Student: The target is an ORF6N domain-containing protein from Enterobacterales, possibly just one domain of it, and the binder is an antibody Fv.

Target sequence: MPVLEWLGVRVVTTETLARGYGTETIRIRQNHHENKVRFVEGKHFFKVIGDELKNLRVALNYSQNPVSPKARSLILWTERGAARHAKMLETDQ

Starting design: VH: QVQLVQSGAEVKKPGASVKVSCKASGYTFTDYAMHWVRQAPGQRLEWMGDIDPDNGAIGYNQKFKGRVTITRDTSASTAYMELSSLRSEDTAVYYCARGDSVYFYSWGQGTLVTVSS VL: DIVMTQSPLSLPVTPGEPASISCRSRQSDPFDDEDPEYAWYLQKPGQSPQLLIYKISKRFSGVPDRFSGSGSGTDFTLKISRVEAEDVGVYYCFQSSNDTLTFGGGTKLEIK

Predicted structure:
């Protein structure tokens, strides 16, 4: 599994997370949106925008996690954030 | 010092096209996104689209669906916005703005485009 | 589509007094990727717009500390602790998300 780091923390994209849990990216986005108070930036996810996102594209391509050149932001999920999604998705099923 | 110098005012008939240029200086042109924003008289600012000059990626406001074309010439450090099938409600001041994909840090002086019969 | 609604539309202020401008965002699609990024721009009379506040509360380079931004969720506020004559103009709240970048309707600040 490709390993991507952000600020020294292992992270995954929404696409990778959805693939790992056998679900669609829309399910991950919906779960985050509906449960915003349960997901804390810096703990469960990071939001990367602007110059940081432009600079991250090199690392994303290198780790085989390409992101659309049109993207304005990218959510990176930590292990804690990924685990929280998994628990909530199990409940939904 | 960052400067964005736009082409001069234009007067057009309905149905025509206009192409506004924005020449950048004082920074590395490919390091920043270039946005186009317009303002009709007495109206709010309206984002039209942007381009990443490095990779050529473009975003358009769907409101202008098929009428706006954004391009750049990296060798000339110049961005362009072309608006076709002009209508009287397209009368506005058109701005270029340098920023990242999210925020606008520096703005051109604006280009008045008047569309009248 | 995201709708940005500002209030008030017009804000006459006595010099030296505080001012407060409100902005509310409303998304039409609750399944968008991420929360929008928010900013405030000022357009002084006869000038191009300029960035005041980005990331909800960060002042851009050169912006006086009498300007502050705050907010959470869909409600955002720009405050000026003591209005000066140079602060006149139209204030726009702004959001950026995916393919949608939207300005509010503006608040005209003027000295009374």
């Amino acid at each position: 599994m490709p390993v991507l780091e952000w600020l020294g923390v292992r992270v995954v994209t929404t696409e990778t997370l959805a693939r790992g849990y056998g679900t669609e990216t829309i399910r991950i986005r919906q779960n985050h949106h509906e449960n915003k108070v349960r997901f804390v930036e810096g703990k469960h996810f990071f939001k990367v925008i602007g110059d940081e996102l432009k600079n991250l594209r090199v690392a994303l391509n290198y780790s085989q996690n390409p992101v659309s050149p049109k993207a304005r932001s990218l959510i990176l999920w930590t292990e804690r954030g990924a685990a929280r999604h998994a628990k909530m998705l199990e409940t939904d099923q | 010092q960052v400067q964005l110098v736009q082409s001069g005012a234009e007067v057009k008939k309905p149905g025509a096209s206009v192409k506004v240029s924005c020449k950048a200086s004082g920074y590395t042109f490919t390091d920043y996104a270039m946005h186009w924003v317009r303002q009709a008289p007495g109206q709010r600012l309206e984002w039209m689209g942007d381009i990443d000059p490095d990779n050529g990626a473009i975003g358009y406001n769907q409101k202008f669906k098929g009428r706006v074309t954004i391009t750049r010439d990296t060798s000339a450090s110049t961005a362009y916005m072309e608006l076709s099938s002009l209508r009287s409600e397209d009368t506005a001041v058109y701005y270029c703005a340098r920023g990242d994909s999210v925020y606008f840090y520096s703005w051109g002086q604006g280009t008045l485009v008047t569309v009248s019969s | 589509d995201i709708v940005m609604t500002q209030s008030p539309l017009s804000l006459p202020v006595t010099p030296g007094e505080p001012a407060s401008i409100s902005c509310r965002s409303r998304q039409s699609d609750p399944f968008d990727d991420e929360d929008p990024e928010y900013a405030w721009y000022l357009q002084k009379p006869g000038q191009s717009p300029q960035l005041l506040i980005y990331k909800i509360s960060k002042r851009f380079s050169g912006v006086p500390d009498r300007f502050s931004g705050s907010g959470s969720g869909t409600d955002f506020t720009l405050k000026i602790s003591r209005v000066e004559a140079e602060d006149v103009g139209v204030y726009y709240c702004f959001q950026s998300s995916n393919d949608t970048l939207t300005f509010g309707g503006g608040t005209k600040l003027e000295i009374k």

How does this design sit?

Tutor: Structures and outcomes here are all computed, with no laboratory measurement behind them. Numbering runs sequentially along each chain, and binder residues are marked heavy or light.

In CDR-H2, heavy D50 forms a salt bridge with target R72, while heavy D52 and D54 pair with target K54. Heavy W47 and light L101 also rest against target R72. In CDR-L1, light F31 lies against target I26 and Q30, and light D35 and E37 pair with target K36 and K47, respectively. This design is our first incumbent, the best so far, on which each candidate is built.

Student: The first candidate combines light P36G and N98Y. The proline grazes target K47, and the asparagine has a backbone hydrogen bond with target R72. Is it a stronger or weaker binder?

Tutor: Weaker, by prediction, with no reliable pose to inspect. Glycine may loosen its loop or tyrosine may crowd the interface, but their effects cannot be separated.

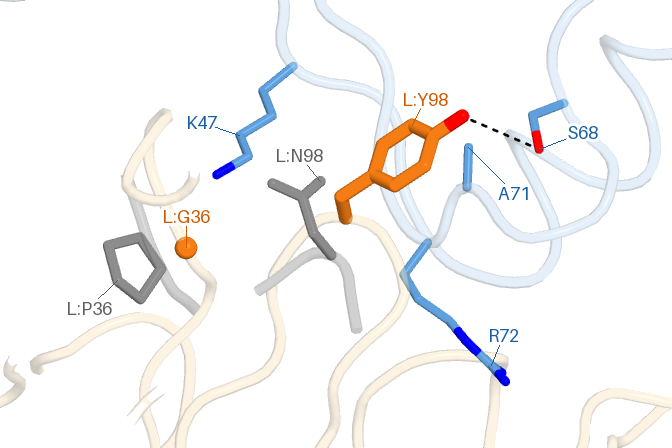
Light P36G and N98Y near target K47, A71 and R72, with old side chains gray, new ones orange and target residues blue. Here and below, any dashes link polar atoms that lie close in one sampled model; only those that persist from model to model count as bonds in the text.

Student: Light D33 has no consistent target contact. If the incumbent acquires light D33E, which way does binding move?

Tutor: Upward, the prediction says, so this becomes the incumbent. The glutamate only brushes target R29, but light F31 and D32 gain backbone hydrogen bonds with that arginine. The longer side chain may help indirectly, by resettling the loop.

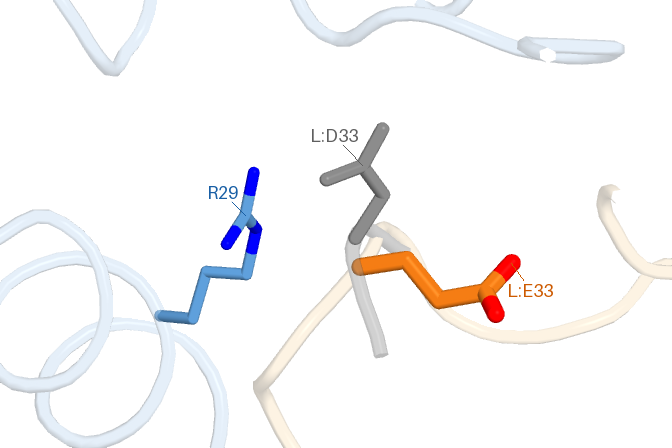
Light D33E beside target R29, with the old binder laid onto the new pose.

Student: Light F31 lies against target I26, R29, Q30 and H33. Light E34 pairs with target R29 and touches L74 and I75. How does light F31L with E34L fare?

Tutor: It is predicted to fare worse. Light L31 keeps only target I26, while light L34 lies along target K47 and S73 to I75. Both positions let go of target R29, a plausible cause.

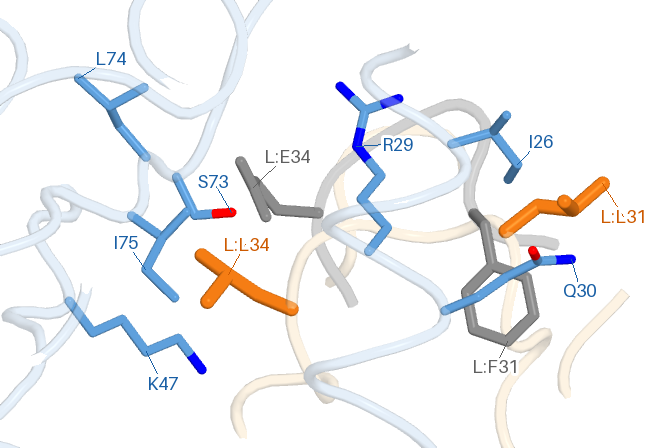
Light F31L and E34L among target I26, R29, K47 and I75.

Student: Heavy D52 pairs with target K54, while light N98 touches target K70 and A71 and hydrogen-bonds with R72. What would you expect from heavy D52S with light N98R?

Tutor: Expect much weaker binding. No trustworthy pose emerges. Removing an acid and adding a positive charge probably both suit this basic surface poorly, though neither is tested alone.

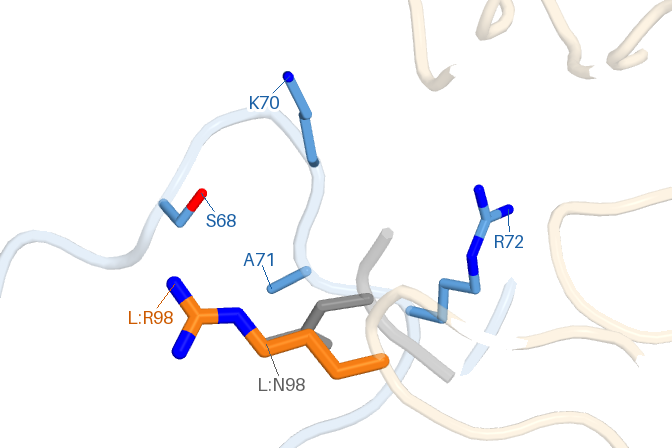
Light N98R near target K70, A71 and R72.

Student: Next is light E34L alone, replacing the glutamate that meets target R29, L74 and I75. Would skipping it mean missing a better binder?

Tutor: No, predicted binding declines. Leucine touches target K47 and I75, but the salt bridge goes, and light F31 and D32 also lose contacts with target R29. In this loop arrangement, the new packing apparently cannot repay those losses.

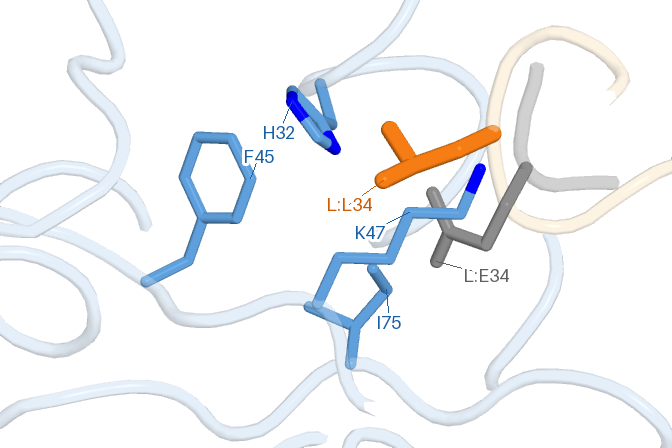
Light E34L near target K47 and I75, with the old binder laid onto the new pose.

Student: Heavy D31N changes a residue that skims target D51, and light E34W replaces that same partner of target R29. Together, do they make the complex more or less stable?

Tutor: Less stable, as modelled. Heavy N31 stays peripheral, light W34 rests on target S73, and light F31 loses its hold on target R29 and H33. The bulky ring may displace the loop, although the heavy replacement could contribute.

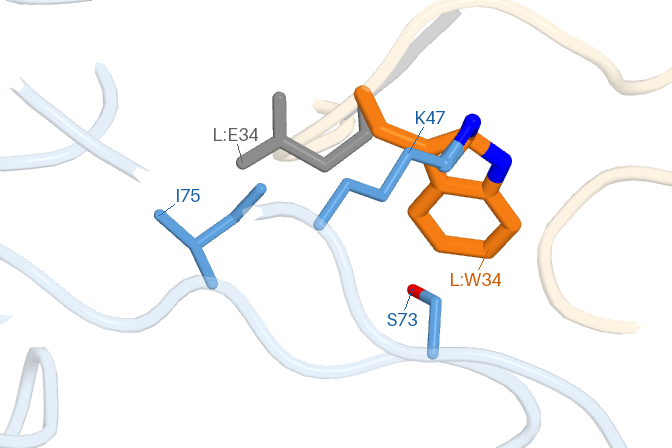
Light E34W near target K47, S73 and I75, with the old binder laid onto the new pose.

Student: Heavy D50 and D54 form salt bridges with target R72 and K54, respectively. Is heavy D50S with D54N stronger or weaker than the incumbent?

Tutor: Far weaker in the prediction, and without a dependable pose. Neutral side chains cannot form those bridges, which suggests that at least one of them matters greatly.

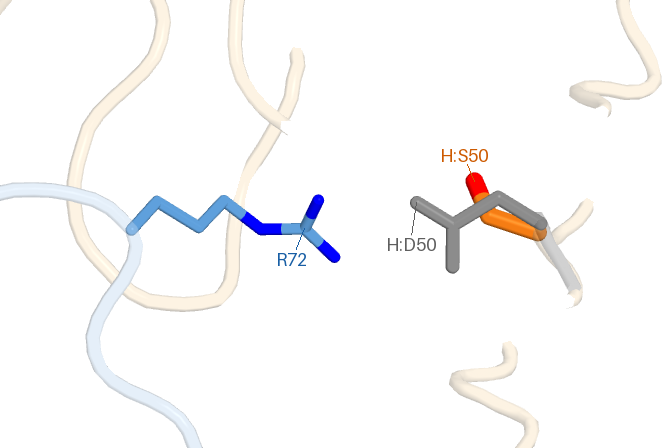
Heavy D50S beside target R72, with the variant laid onto the earlier design's pose.

Student: Suppose light E34L comes with light P36A. The glutamate meets target R29, L74 and I75, and the proline grazes target K47. Where does binding go?

Tutor: Upward, by prediction, and both replacements join the incumbent. Light L34 now nestles against target R29, H32 and H33, and both new residues make backbone hydrogen bonds with target K47. Since the leucine alone is unfavorable, alanine seems to enable this fit. Removing proline frees the backbone and restores an amide hydrogen, perhaps letting the loop settle differently.

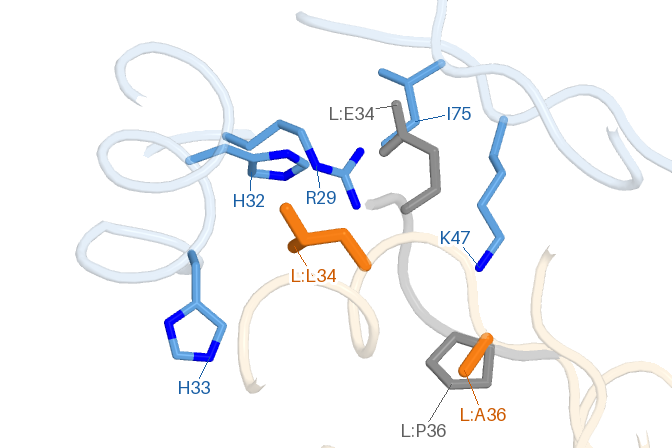
Light E34L and P36A near target R29, H32, H33 and K47, with the old binder laid onto the new pose.

Student: Heavy D54 now rests against target K54, and light S96 just reaches target R72. What should I expect from heavy D54W with light S96Q?

Tutor: Expect a large drop in binding. Tryptophan hardly meets target K54, glutamine leans on target R72, and light L34 loses its contact with target R29 and its bond with K47. Losing an acid near lysine may hurt, as may the shifted light loop.

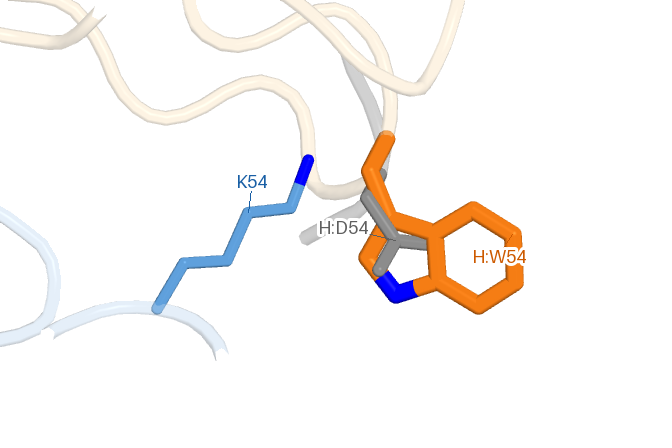
Heavy D54W beside target K54.

Student: Light D35 has a salt bridge with target R29 and a backbone hydrogen bond with target S73. How does light D35Y fare?

Tutor: Worse, as computed. Tyrosine lies against target R29 and I75 but offers no countercharge, and light L31's position, still phenylalanine here, loses its backbone bond with that arginine. Light L34 slips off it too, so the small acid probably helps organize the loop.

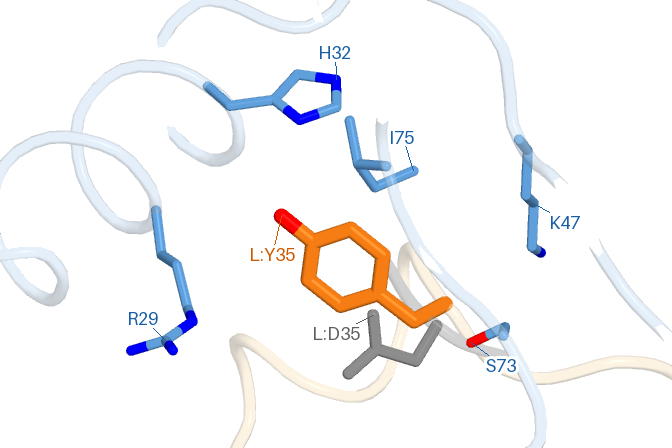
Light D35Y near target R29, S73 and I75.

Student: Heavy A57 touches target P69. Light F31 touches target I26, Q30 and H33, with a backbone bond to R29. Would skipping heavy A57V with light F31L mean missing a better binder?

Tutor: Yes, it is predicted to bind better and becomes the incumbent. Valine reaches target K70 as well as P69, while leucine keeps the phenylalanine's contacts and adds packing against target R29. Either aliphatic side chain may fit more snugly, so neither gets sole credit.

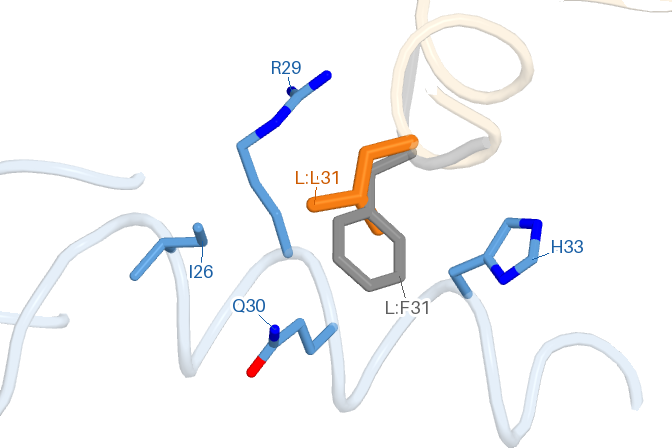
Light F31L among target I26, R29, Q30 and H33.

Student: Heavy Y103 only brushes target I49. Is the complex more or less stable with heavy Y103L?

Tutor: About equally stable in the prediction, so the incumbent stays. Leucine finds no lasting contact, suggesting that the tyrosine contributes little to the interface.

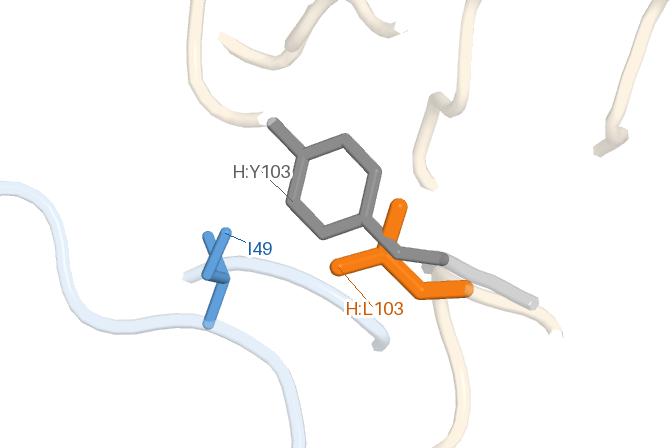
Heavy Y103L near target I49.

Student: Light E37 pairs with target K47 and touches I49, while light D99 skims target K70 and R72. Is light E37H with D99S stronger or weaker?

Tutor: Weaker, as modelled. Histidine touches target K47 and I49 and hydrogen-bonds with S73, but the salt bridge is gone, and serine has no steady partner. Removing acids near basic residues is the likely cost.

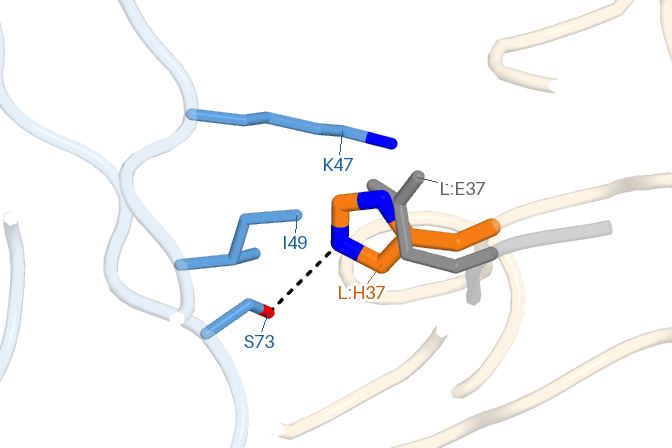
Light E37H near target K47, I49 and S73.

Student: Light L31 sits against target I26, R29, Q30 and H33. Which way does binding move with light L31V?

Tutor: Predicted binding stays about flat, and leucine is retained. The shorter valine misses target I26 but keeps the rest, while light D32 gains a salt bridge with target R29 that may compensate.

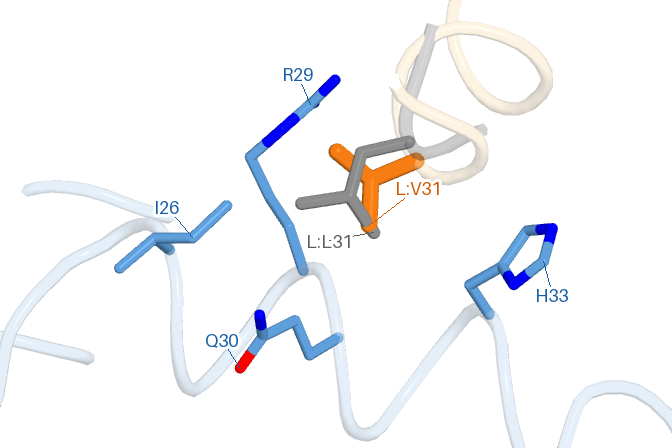
Light L31V among target I26, R29, Q30 and H33.

Student: Light P30 has a backbone hydrogen bond with target H33, and light S96 grazes target R72. How does light P30G with S96Q fare?

Tutor: It is predicted to fare worse. Glycine keeps the bond and glutamine rests on target R72, but hydrogen bonds disappear between light E33 and target H33, and between heavy I58 and target K70. A looser loop or crowding around the arginine could be responsible.

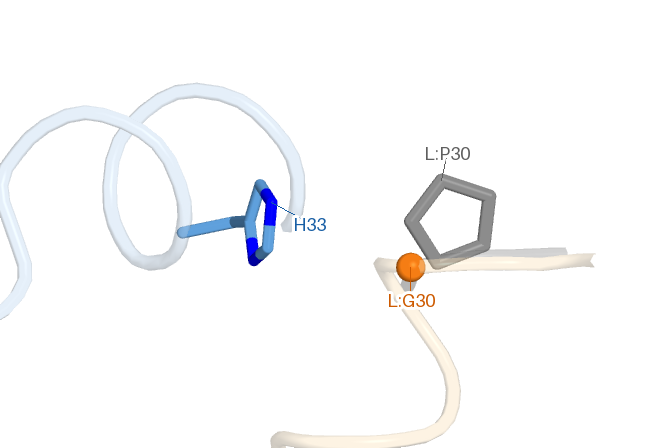
Light P30G beside target H33.

Student: Light L101 lies against target R72. What would you expect from light L101W?

Tutor: Expect weaker binding. Tryptophan still touches target R72, but heavy W47 loses its contact with that arginine and light N98 loses its backbone bond to it. The larger ring probably crowds a site shared by both chains.

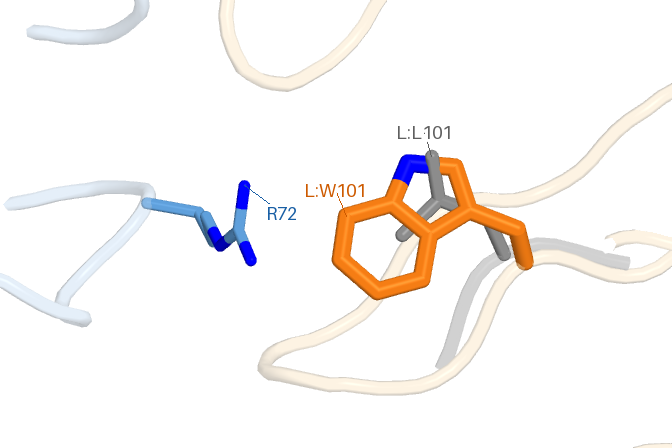
Light L101W beside target R72.

Student: Light P30 bonds with target H33 through the backbone, and light D35 pairs with target R29. Would leaving out light P30G with D35E forfeit a better binder?

Tutor: No, computed binding falls. Glutamate keeps the salt bridge and adds contacts with target S73 and I75, but glycine scarcely reaches target H33, and light L34 comes off target R29. Both candidates containing light P30G decline, which suggests, without proving it, that rigidity helps there.

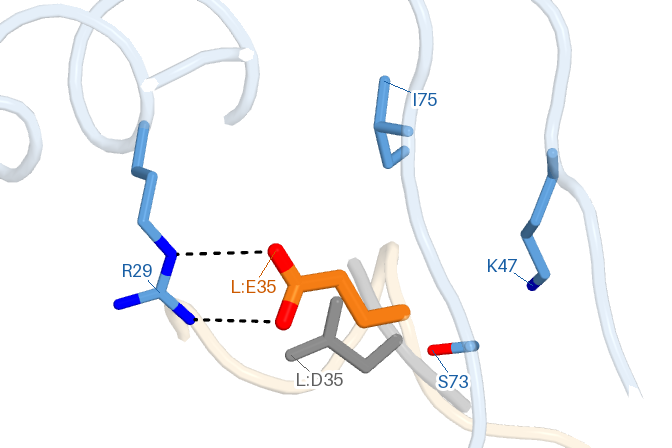
Light D35E near target R29, S73 and I75.

Student: Light L34 touches target R29, H32 and H33, with a backbone bond to K47. Is the complex more or less stable with light L34P?

Tutor: Far less stable, by prediction. Proline keeps that bond but packs only against target H32, and light D35 loses its salt bridge with target R29. The ring probably lacks leucine's reach and constrains the loop unfavorably.

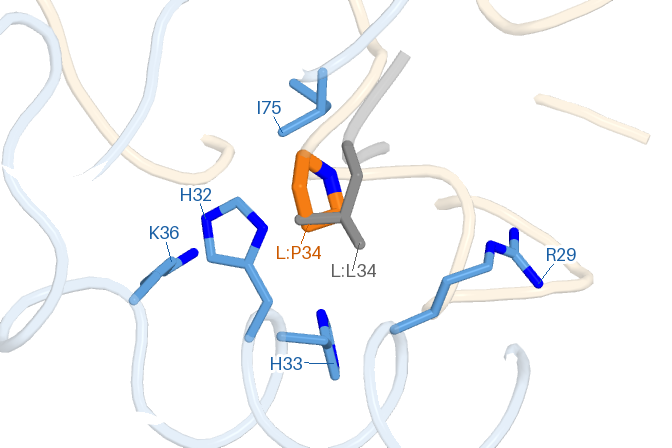
Light L34P near target R29, H32 and H33.

Student: Which design comes out best overall?

Tutor: The incumbent carrying heavy A57V and light F31L, D33E, E34L and P36A. Its predicted binding is far better than the starting design's, and its interface is modelled with confidence.

Final design: VH: QVQLVQSGAEVKKPGASVKVSCKASGYTFTDYAMHWVRQAPGQRLEWMGDIDPDNGVIGYNQKFKGRVTITRDTSASTAYMELSSLRSEDTAVYYCARGDSVYFYSWGQGTLVTVSS VL: DIVMTQSPLSLPVTPGEPASISCRSRQSDPLDELDAEYAWYLQKPGQSPQLLIYKISKRFSGVPDRFSGSGSGTDFTLKISRVEAEDVGVYYCFQSSNDTLTFGGGTKLEIK

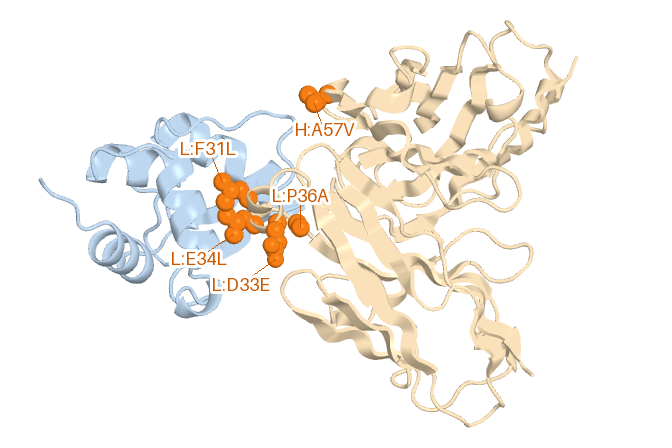
The whole final complex, with the target pale blue, the binder pale orange and side chains that differ from the start as orange spheres.

Student: What does this target want from a binder?

Tutor: The predictions favor acids facing its basic residues: heavy D50 at target R72, heavy D52 at target K54, and light E33, D35 and E37 at target K36, R29 and K47, respectively.

They also favor moderately sized aliphatic side chains. Leucine or valine at light 31 and leucine at light 34 cover the target helix around R29 and H33, though the latter helps only alongside light A36, with both bonding to target K47 through the backbone. Heavy V57 meets target P69 and K70, and light L101 leaves room for heavy W47 and light N98 around target R72.

They disfavor tyrosine at light 35, tryptophan at light 101 and especially proline at light 34. On evidence from paired replacements only, they also discourage neutralizing the CDR-H2 acids, enlarging light N98 or S96, and putting glycine at light 30 or 36.